# Nanobody design against the phage gp6-like head-tail connector protein

A leucine on a helix near the target's N-terminus stood out at this site, with aromatic side chains of the starting nanobody (VHH) gathered around it. The target was a phage gp6-like head-tail connector protein. All structures and outcomes described here are model predictions and have not been verified by experiment.

Target sequence: MMKEEVILELLKLQLGISTSIRDKILKSKIKSSISELKNVQGLKLNPERSDHVDFVVDYAAYRYKSGDVENMPRHLQWRLHNLIMGGAQ

Starting nanobody: QVQLQESGGGLVQAGGSLRLSCAASGRTSSIKGMAWFRQTPGKEREFVAAIRWGDGTTLYADSVKGRLTISRGNAKNTVSLQMNVLKPDDTAVYYCAALVEPGGRSSYYWGQGTQVTVSS

A model of the two together, with the target as the first chain:
């Protein structure tokens, strides 16, 4: 569904990670982020929507940097709300 | 609103070289990095190489290390992929991608691709 291998490399580019040493933990953050968005937040993720892919990468990056703190920051909460409601046009 | 245009693809014999280029246009001031991906029919798109603008960090797929080199091009907001010792397995459409981060929000833009064909 979501193309996790592409998302991984976009995430690494965003984070400035140049090695594969962190791939396992990064994949774990990607998978858990996708699962939360689908199953807890109710976002119908579409792999062909660039704003969905962009959000998954930004959220996984946040979770990686924050060490799995569960409090989503307000700007991500607002983006997520807009994506669920059909999005900013 | 960034448009990407790849160039430099073509037909080359195994062992040969090609240099791909990608130029970004539009609202390019917030580009943070650029990357190359490739895709063959029936397979998923595969990462090749990336470079970040800020710190110059490069990242390569294991399958291309030592043969392909990503670098910033001579013109602003361009990236090049020098491809040496090409193998038939390198045959693919090569796509350029750009990371754009205005105000801390990441967006990824993609080019239309350029065909590379390596004959045995």
């Amino acid at each position: 569904m979501m193309k996790e291998e592409v998302i991984l490399e976009l995430l690494k580019l965003q984070l400035g990670i140049s090695t594969s040493i962190r791939d396992k933990i990064l994949k774990s953050k990607i998978k858990s982020s996708i699962s939360e968005l689908k199953n807890v937040q109710g976002l119908k993720l579409n792999p062909e929507r660039s704003d969905h892919v962009d959000f998954v990468v930004d959220y996984a990056a946040y979770r990686y940097k924050s060490g799995d703190v569960e409090n989503m920051p307000r700007h991500l909460q607002w983006r997520l709300h807009n994506l669920i409601m059909g999005g900013a046009q | 609103q960034v448009q990407l245009q790849e160039s430099g693809g073509g037909l080359v014999q195994a062992g040969g070289s090609l240099r791909l280029s990608c130029a970004a246009s539009g609202r390019t001031s917030s580009i943070k990095g650029m990357a190359w991906f490739r895709q063959t029919p029936g397979k998923e798109r595969e990462f090749v190489a990336a470079i970040r603008w800020g710190d110059g960090t490069t990242l390569y797929a294991d399958s291309v290390k030592g043969r392909l080199t990503i670098s910033r091009g001579n013109a602003k907001n361009t990236v090049s992929l020098q491809m040496n010792v090409l193998k038939p397995d390198d045959t693919a459409v090569y796509y350029c991608a750009a990371l754009v981060e205005p105000g801390g929000r990441s967006s990824y833009y993609w080019g239309q691709g350029t065909q590379v064909t390596v004959s045995s």

Numbering is sequential along each chain and follows no antibody scheme. That leucine, target Leu10, met the binder's framework residues Phe37 and Trp110 and its CDR3 residue Tyr108. The binder's CDR2 lay against target residues Lys12 to Ser18, while CDR3 also reached target Asp58 and Arg79. Every substitution below is in the binder, and each variant was built on and compared with the best design so far.

## CDR3 and the target helices

Arg105→His, in CDR3, caused a large fall in predicted affinity and was dropped. The arginine had rested against target Arg79 despite their shared positive charge. With histidine the model could not place the binder reliably, so removing a like-charge pairing brought no evident benefit.

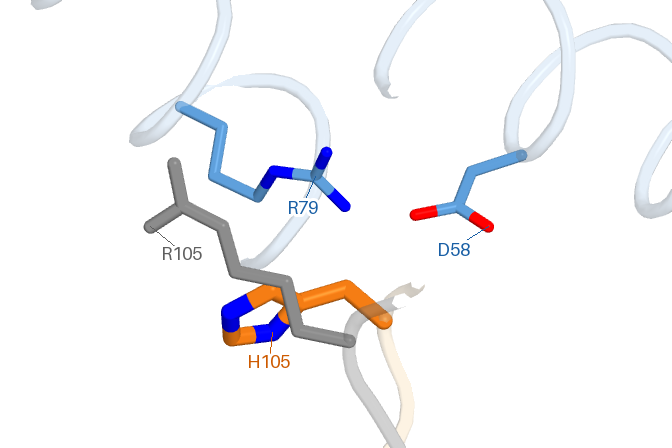
Arg105→His near target Asp58 and Arg79, with the old side chain in gray, the new one in orange and target residues in blue. Dashes in these pictures mark polar contacts in a single prediction; the text counts only contacts that most of the models share.

Tyr108→Phe raised predicted affinity and was carried forward. Tyrosine had touched target Leu10 and Val57 and hydrogen bonded to Gln14 and the Leu10 backbone. Phenylalanine kept the nonpolar contacts, gave up those bonds and formed a backbone hydrogen bond to target Asp54. Elsewhere, binder Glu44 met target Lys3, and binder Ser106 lost its bond to Gln14. The ring seems to have been the useful part, perhaps because the hydroxyl's bonds did not repay the cost of removing it from water.

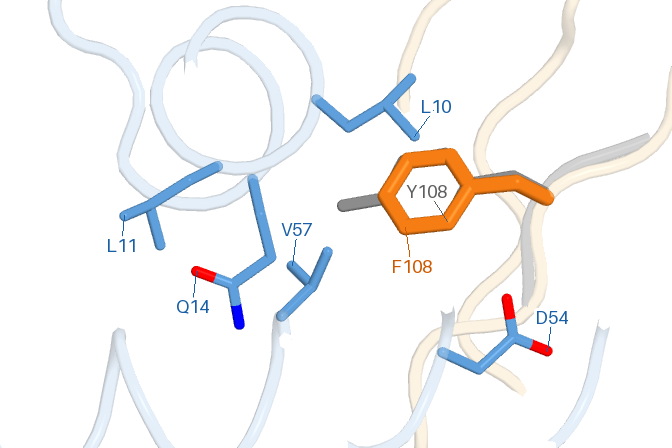
Tyr108→Phe among target Leu10, Leu11, Gln14, Asp54 and Val57.

With Ser106→Arg, predicted affinity fell sharply, and serine stayed. Serine had hydrogen bonded to target Asp58 through both its side chain and its backbone, whereas the variant had no dependable pose. Arginine can pair with aspartate, but it was probably too long for such a close approach.

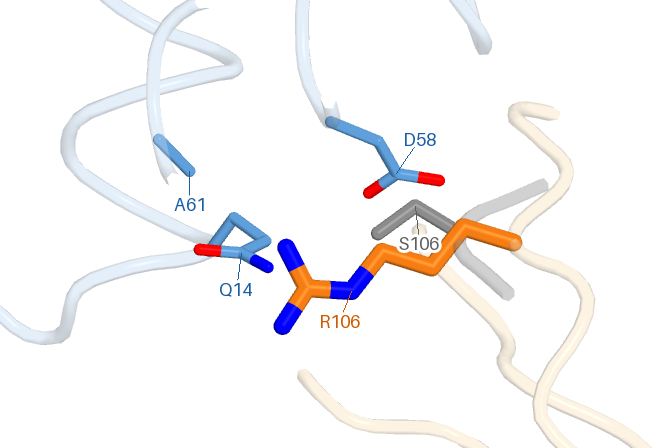
Ser106→Arg laid onto the earlier design's pose, with target Gln14, Asp58 and Ala61.

The next variant combined Thr57→Ser in CDR2 with Gly104→Ser, Ser107→Ala and Phe108→Leu in CDR3. Predicted affinity fell steeply, and none was kept. Thr57 had touched target Ser18, Gly104 had no stable partner, Ser107 had grazed target Asp54, and Phe108 had covered Leu10 and Val57. Losing the ring may have contributed, but the new pose was too uncertain to single out a cause.

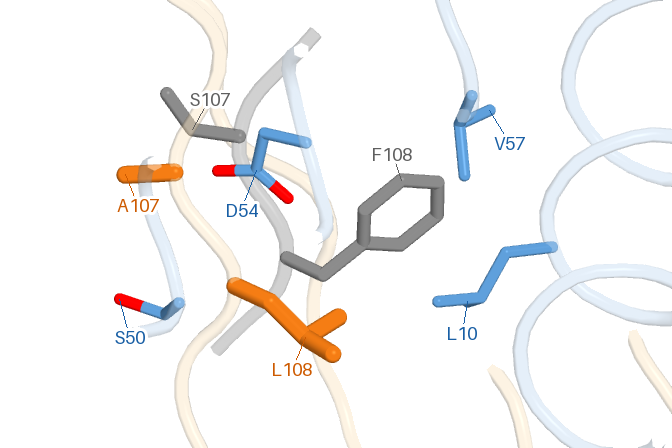
Phe108→Leu and Ser107→Ala beside target Leu10, Ser50, Asp54 and Val57.

Gly33→Ala in CDR1, together with Thr57→Ser, Glu101→Leu and Phe108→Tyr, lowered predicted affinity greatly and was discarded. Gly33 and Glu101 had only brushed target Leu13 and Gln14, respectively, and the variant gave no trustworthy complex. Tyrosine had supported a pose in the starting design, so its return was unlikely to be the whole explanation.

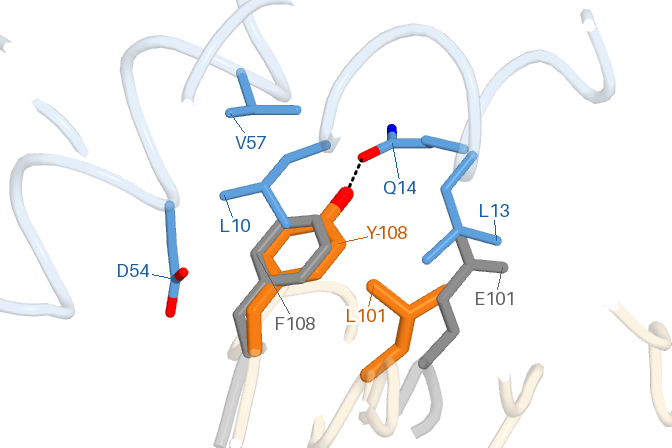
Phe108→Tyr and Glu101→Leu with target Leu10, Leu13, Gln14, Asp54 and Val57.

## CDR2 and the target's helix-to-loop junction

Predicted affinity rose with Ile51→Phe in CDR2, and the variant became the best design so far. Both residues made only marginal contact with target Leu13, although neighbouring binder Arg52 now leaned on that leucine. Any benefit may have been indirect, since the contacts at position 51 did not explain it.

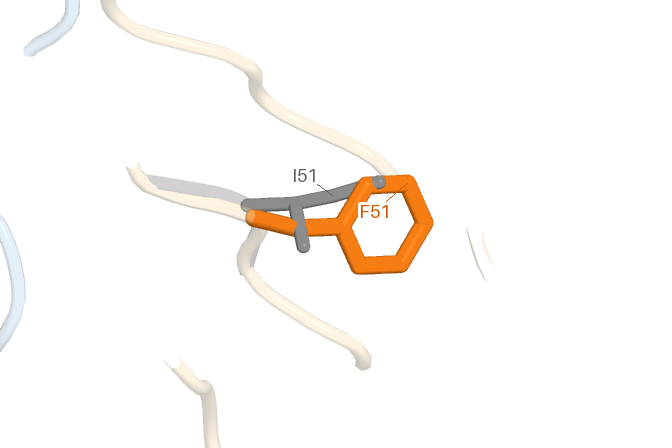
Ile51→Phe, with no target residue near enough to be drawn.

Leu59→Arg also raised predicted affinity and was retained. Leucine had lain against target Lys12 and Ser18. Arginine preserved those contacts and added a salt bridge to target Glu9, along with hydrogen bonds to the backbones of Glu9 and Ile17. Its long stem could do leucine's job while its charged tip reached polar partners. These gains apparently outweighed the nearby positive charge of Lys12 and the loss of binder Arg52's side-on contact with Leu13.

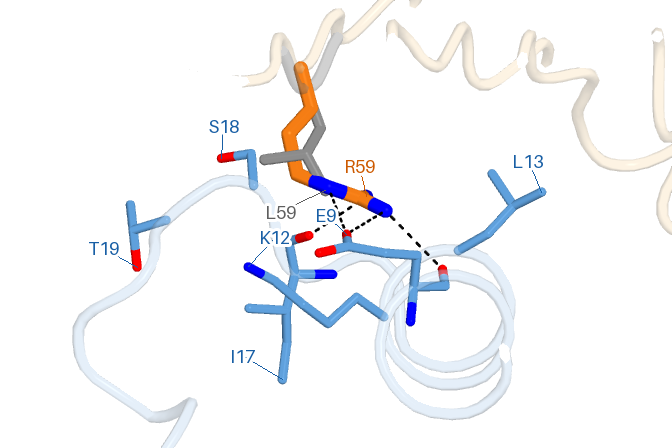
Leu59→Arg with target Glu9, Lys12, Leu13, Ile17, Ser18 and Thr19.

## Polar contacts around target Arg79 and Gln14

A large fall in predicted affinity followed Arg105→Ser, so arginine remained. Serine scarcely reached target Asp58 or Arg79, and a restored bond from binder Ser106 to target Gln14 did not compensate. Together with the histidine variant, this suggested that arginine's long reach to Arg79 was worth more than any repulsion cost. The flat tips of two arginines can stack despite their charges, which is one possible reason.

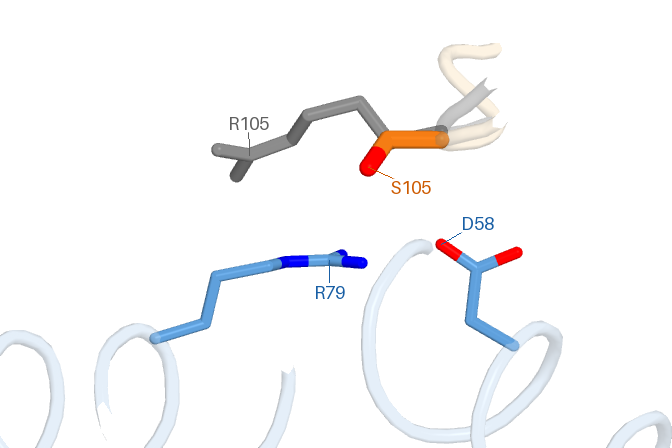
Arg105→Ser next to target Asp58 and Arg79.

Glu101→Gln, in CDR3, left predicted affinity about level and was not adopted. Acid and amide alike only skimmed target Gln14, so the charge here appeared to matter little.

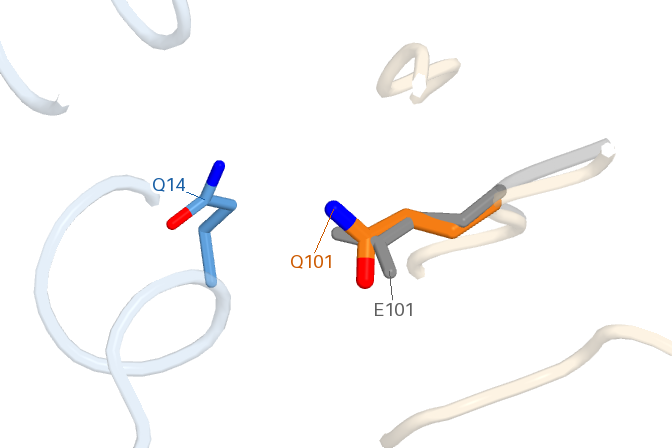
Glu101→Gln beside target Gln14.

Arg52→Ser, in CDR2, lowered predicted affinity and was set aside. Arginine had hydrogen bonded to the backbone of target Leu13 and rested against Gly16, where the helix gives way to a loop. Helix ends expose carbonyl oxygens that suit a positively charged donor. Serine, presumably too short, held no lasting contact, and a new bond from binder Glu101 to target Gln14 did not make up the difference.

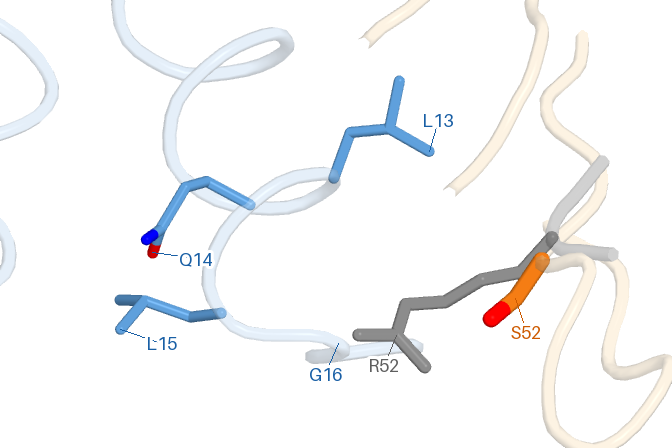
Arg52→Ser facing target Leu13, Gln14, Leu15 and Gly16.

## The rim and the patch around target Leu10

Phe51→Ala, Glu101→Gln, Gly104→Leu and Ser107→His were introduced together. Predicted affinity rose, and all four entered the best design so far. Positions 51, 101 and 107 kept their faint contacts with target Leu13, Gln14 and Asp54, respectively. Leu104 lay against target His75, where glycine had offered nothing steady. That added surface was a plausible source of the gain, but no variant isolated it. The result also showed that a large ring at 51 was dispensable in this combination.

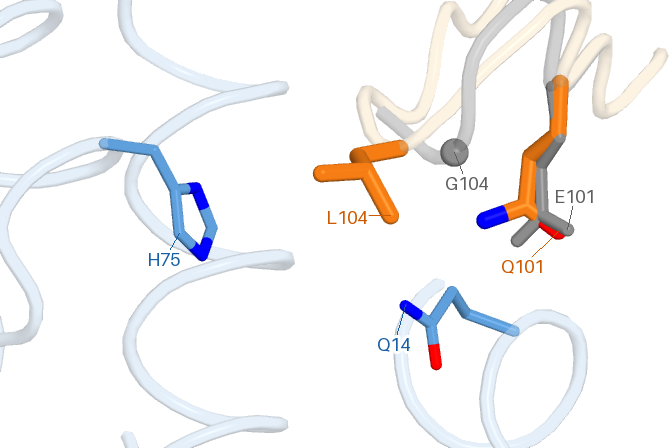
Gly104→Leu and Glu101→Gln with target Gln14 and His75.

On its own, Phe108→Leu made predicted affinity fall and was not kept. Leucine retained the contact with target Leu10 and the backbone bond to Asp54, but no longer reached Val57. Binder Phe37 and Trp110 also lost touch with Leu10, and Arg59 lost its bond to target Ile17, although Ser106 regained its bond to Gln14. The phenyl ring thus seemed to help seat the surrounding interface.

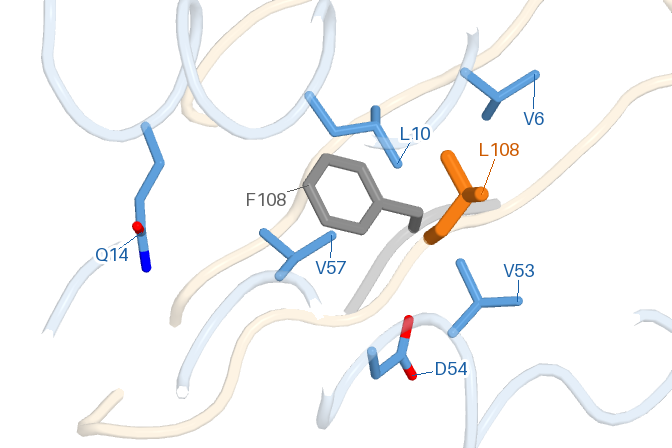
Phe108→Leu among target Val6, Leu10, Gln14, Val53, Asp54 and Val57.

Arg59→Leu, Leu104→Gly, His107→Ser and Phe108→Tyr restored four starting residues. Predicted affinity dropped a long way, and the variant was abandoned. The salt bridge to target Glu9, the backbone bonds from position 59 and the His75 contact all disappeared, while position 107 still only grazed Asp54. Tyrosine's bond to the Leu10 backbone returned, as did contacts from binder Arg52 to Leu13 and Thr57 to Ser18. The fall agreed with the earlier single substitutions at 59 and 108, though it could not be divided among the four.

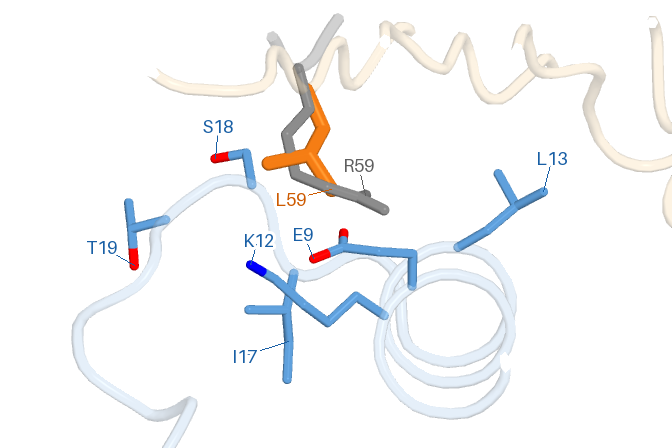
Arg59→Leu with target Glu9, Lys12, Leu13, Ile17, Ser18 and Thr19.

Phe108→Trp brought a steep fall in predicted affinity, leaving phenylalanine in place. The binder adopted a different pose, in which tryptophan hydrogen bonded to target Glu9 and touched Leu13 instead of Leu10 and Val57. The double ring was probably too bulky for the original space.

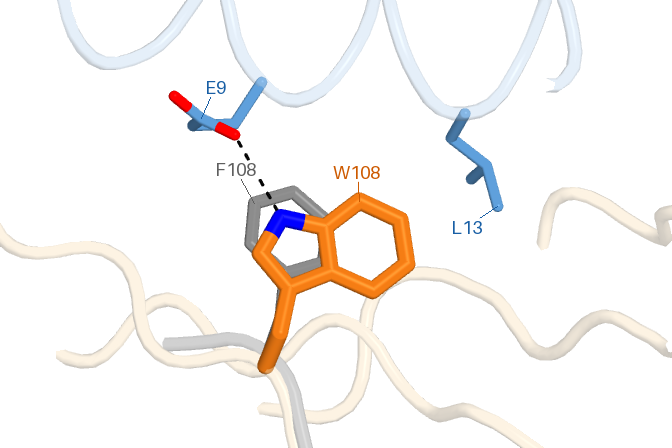
Phe108→Trp with target Glu9 and Leu13, the old binder laid onto the new pose.

## The CDR2 edge and the base of CDR3

Predicted affinity was essentially unchanged by Asp55→Glu in CDR2, which was not taken forward. Neither acid engaged the target consistently. Binder Arg52 regained its side-on contact with target Leu13 to no apparent effect.

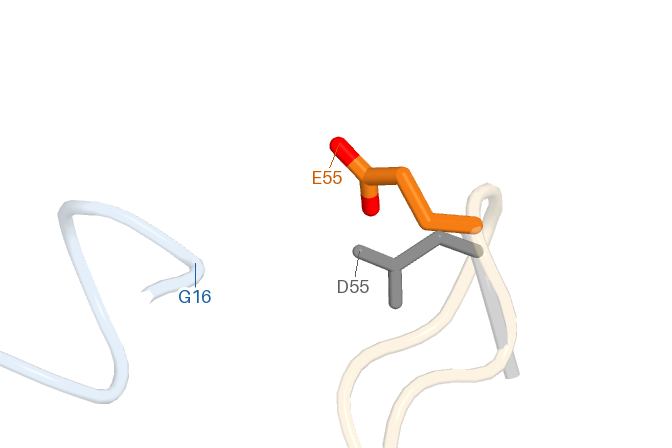
Asp55→Glu near target Gly16.

The combination of Gly33→Ala, Leu104→Gly, Ser106→Thr and Phe108→Tyr lowered predicted affinity and was dropped. Alanine settled against target Leu13, threonine kept the Asp58 bonds and added one to Gln14, and tyrosine again bonded to the Leu10 backbone. Meanwhile the His75 contact vanished, binder Phe37 left target Val6, and Arg52 lost a bond to the Gln14 backbone. The new hydrogen bonds did not secure a gain, but no single substitution could be blamed.

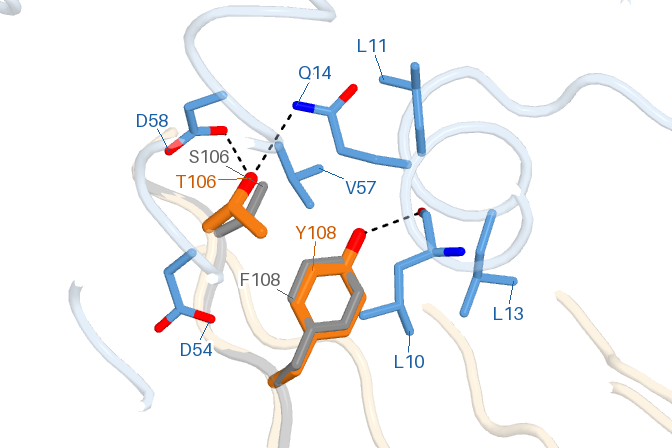
Phe108→Tyr and Ser106→Thr with target Leu10, Leu11, Leu13, Gln14, Asp54, Val57 and Asp58.

Thr58→Pro, in CDR2, made little difference to predicted affinity, and threonine stayed. Its glancing contact with target Ser18 disappeared with proline, which suggested that the position contributed little.

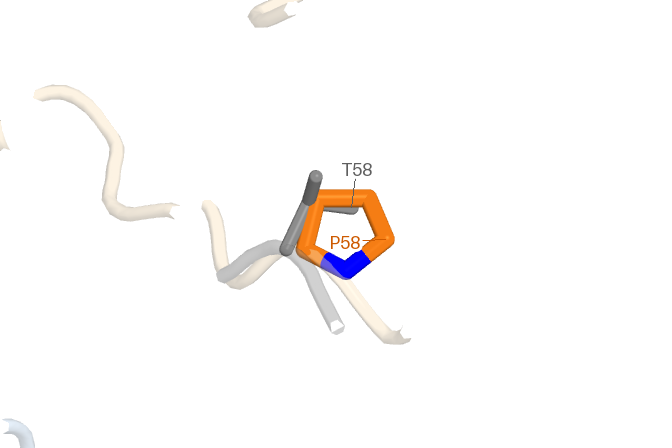
Thr58→Pro, with no target residue close enough to be shown.

## The resulting interface

The best design overall differed from the start by Ile51→Ala, Leu59→Arg, Glu101→Gln, Gly104→Leu, Ser107→His and Tyr108→Phe. Its predicted affinity was far higher, and its interface was modelled with confidence.

Final nanobody: QVQLQESGGGLVQAGGSLRLSCAASGRTSSIKGMAWFRQTPGKEREFVAAARWGDGTTRYADSVKGRLTISRGNAKNTVSLQMNVLKPDDTAVYYCAALVQPGLRSHFYWGQGTQVTVSS

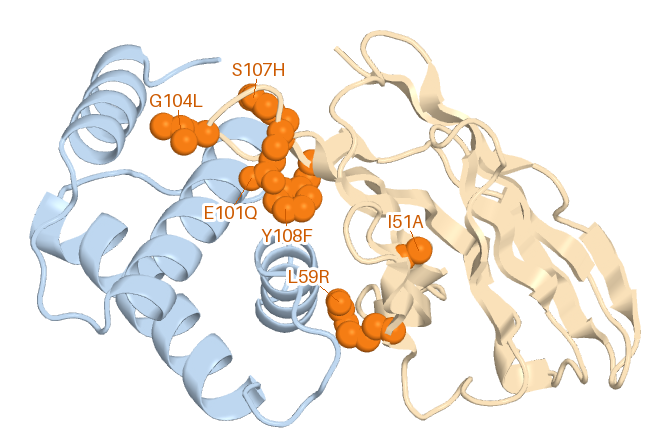
The whole final complex, with the target in pale blue, the binder in pale orange and side chains that differ from the start as orange spheres.

## What the target wants from a binder

The predictions favored aromatic cover for the target's nonpolar helical surface. Binder Phe108 spanned target Leu10 and Val57 and outperformed tyrosine, leucine and tryptophan. Binder Phe37, Phe47, Leu99 and Trp110 completed the contact along target Val6 to Gln14, though they were never varied.

Around this core, the predictions favored long, positively charged binder side chains: Arg52 at the helix end, Arg59 at target Glu9 and the adjoining loop, and Arg105 against target Arg79. Position 106 appeared to need a small hydrogen-bonding residue for target Asp58. Leu104 against target His75 was a likely but unisolated benefit, while binder positions 55, 58 and 101 tolerated the single substitutions tried.

The changes to avoid, according to the model, were shortening those arginines, even to relieve a like-charge pairing, putting a long side chain at 106, and making the residue at 108 smaller, larger or more polar than phenylalanine.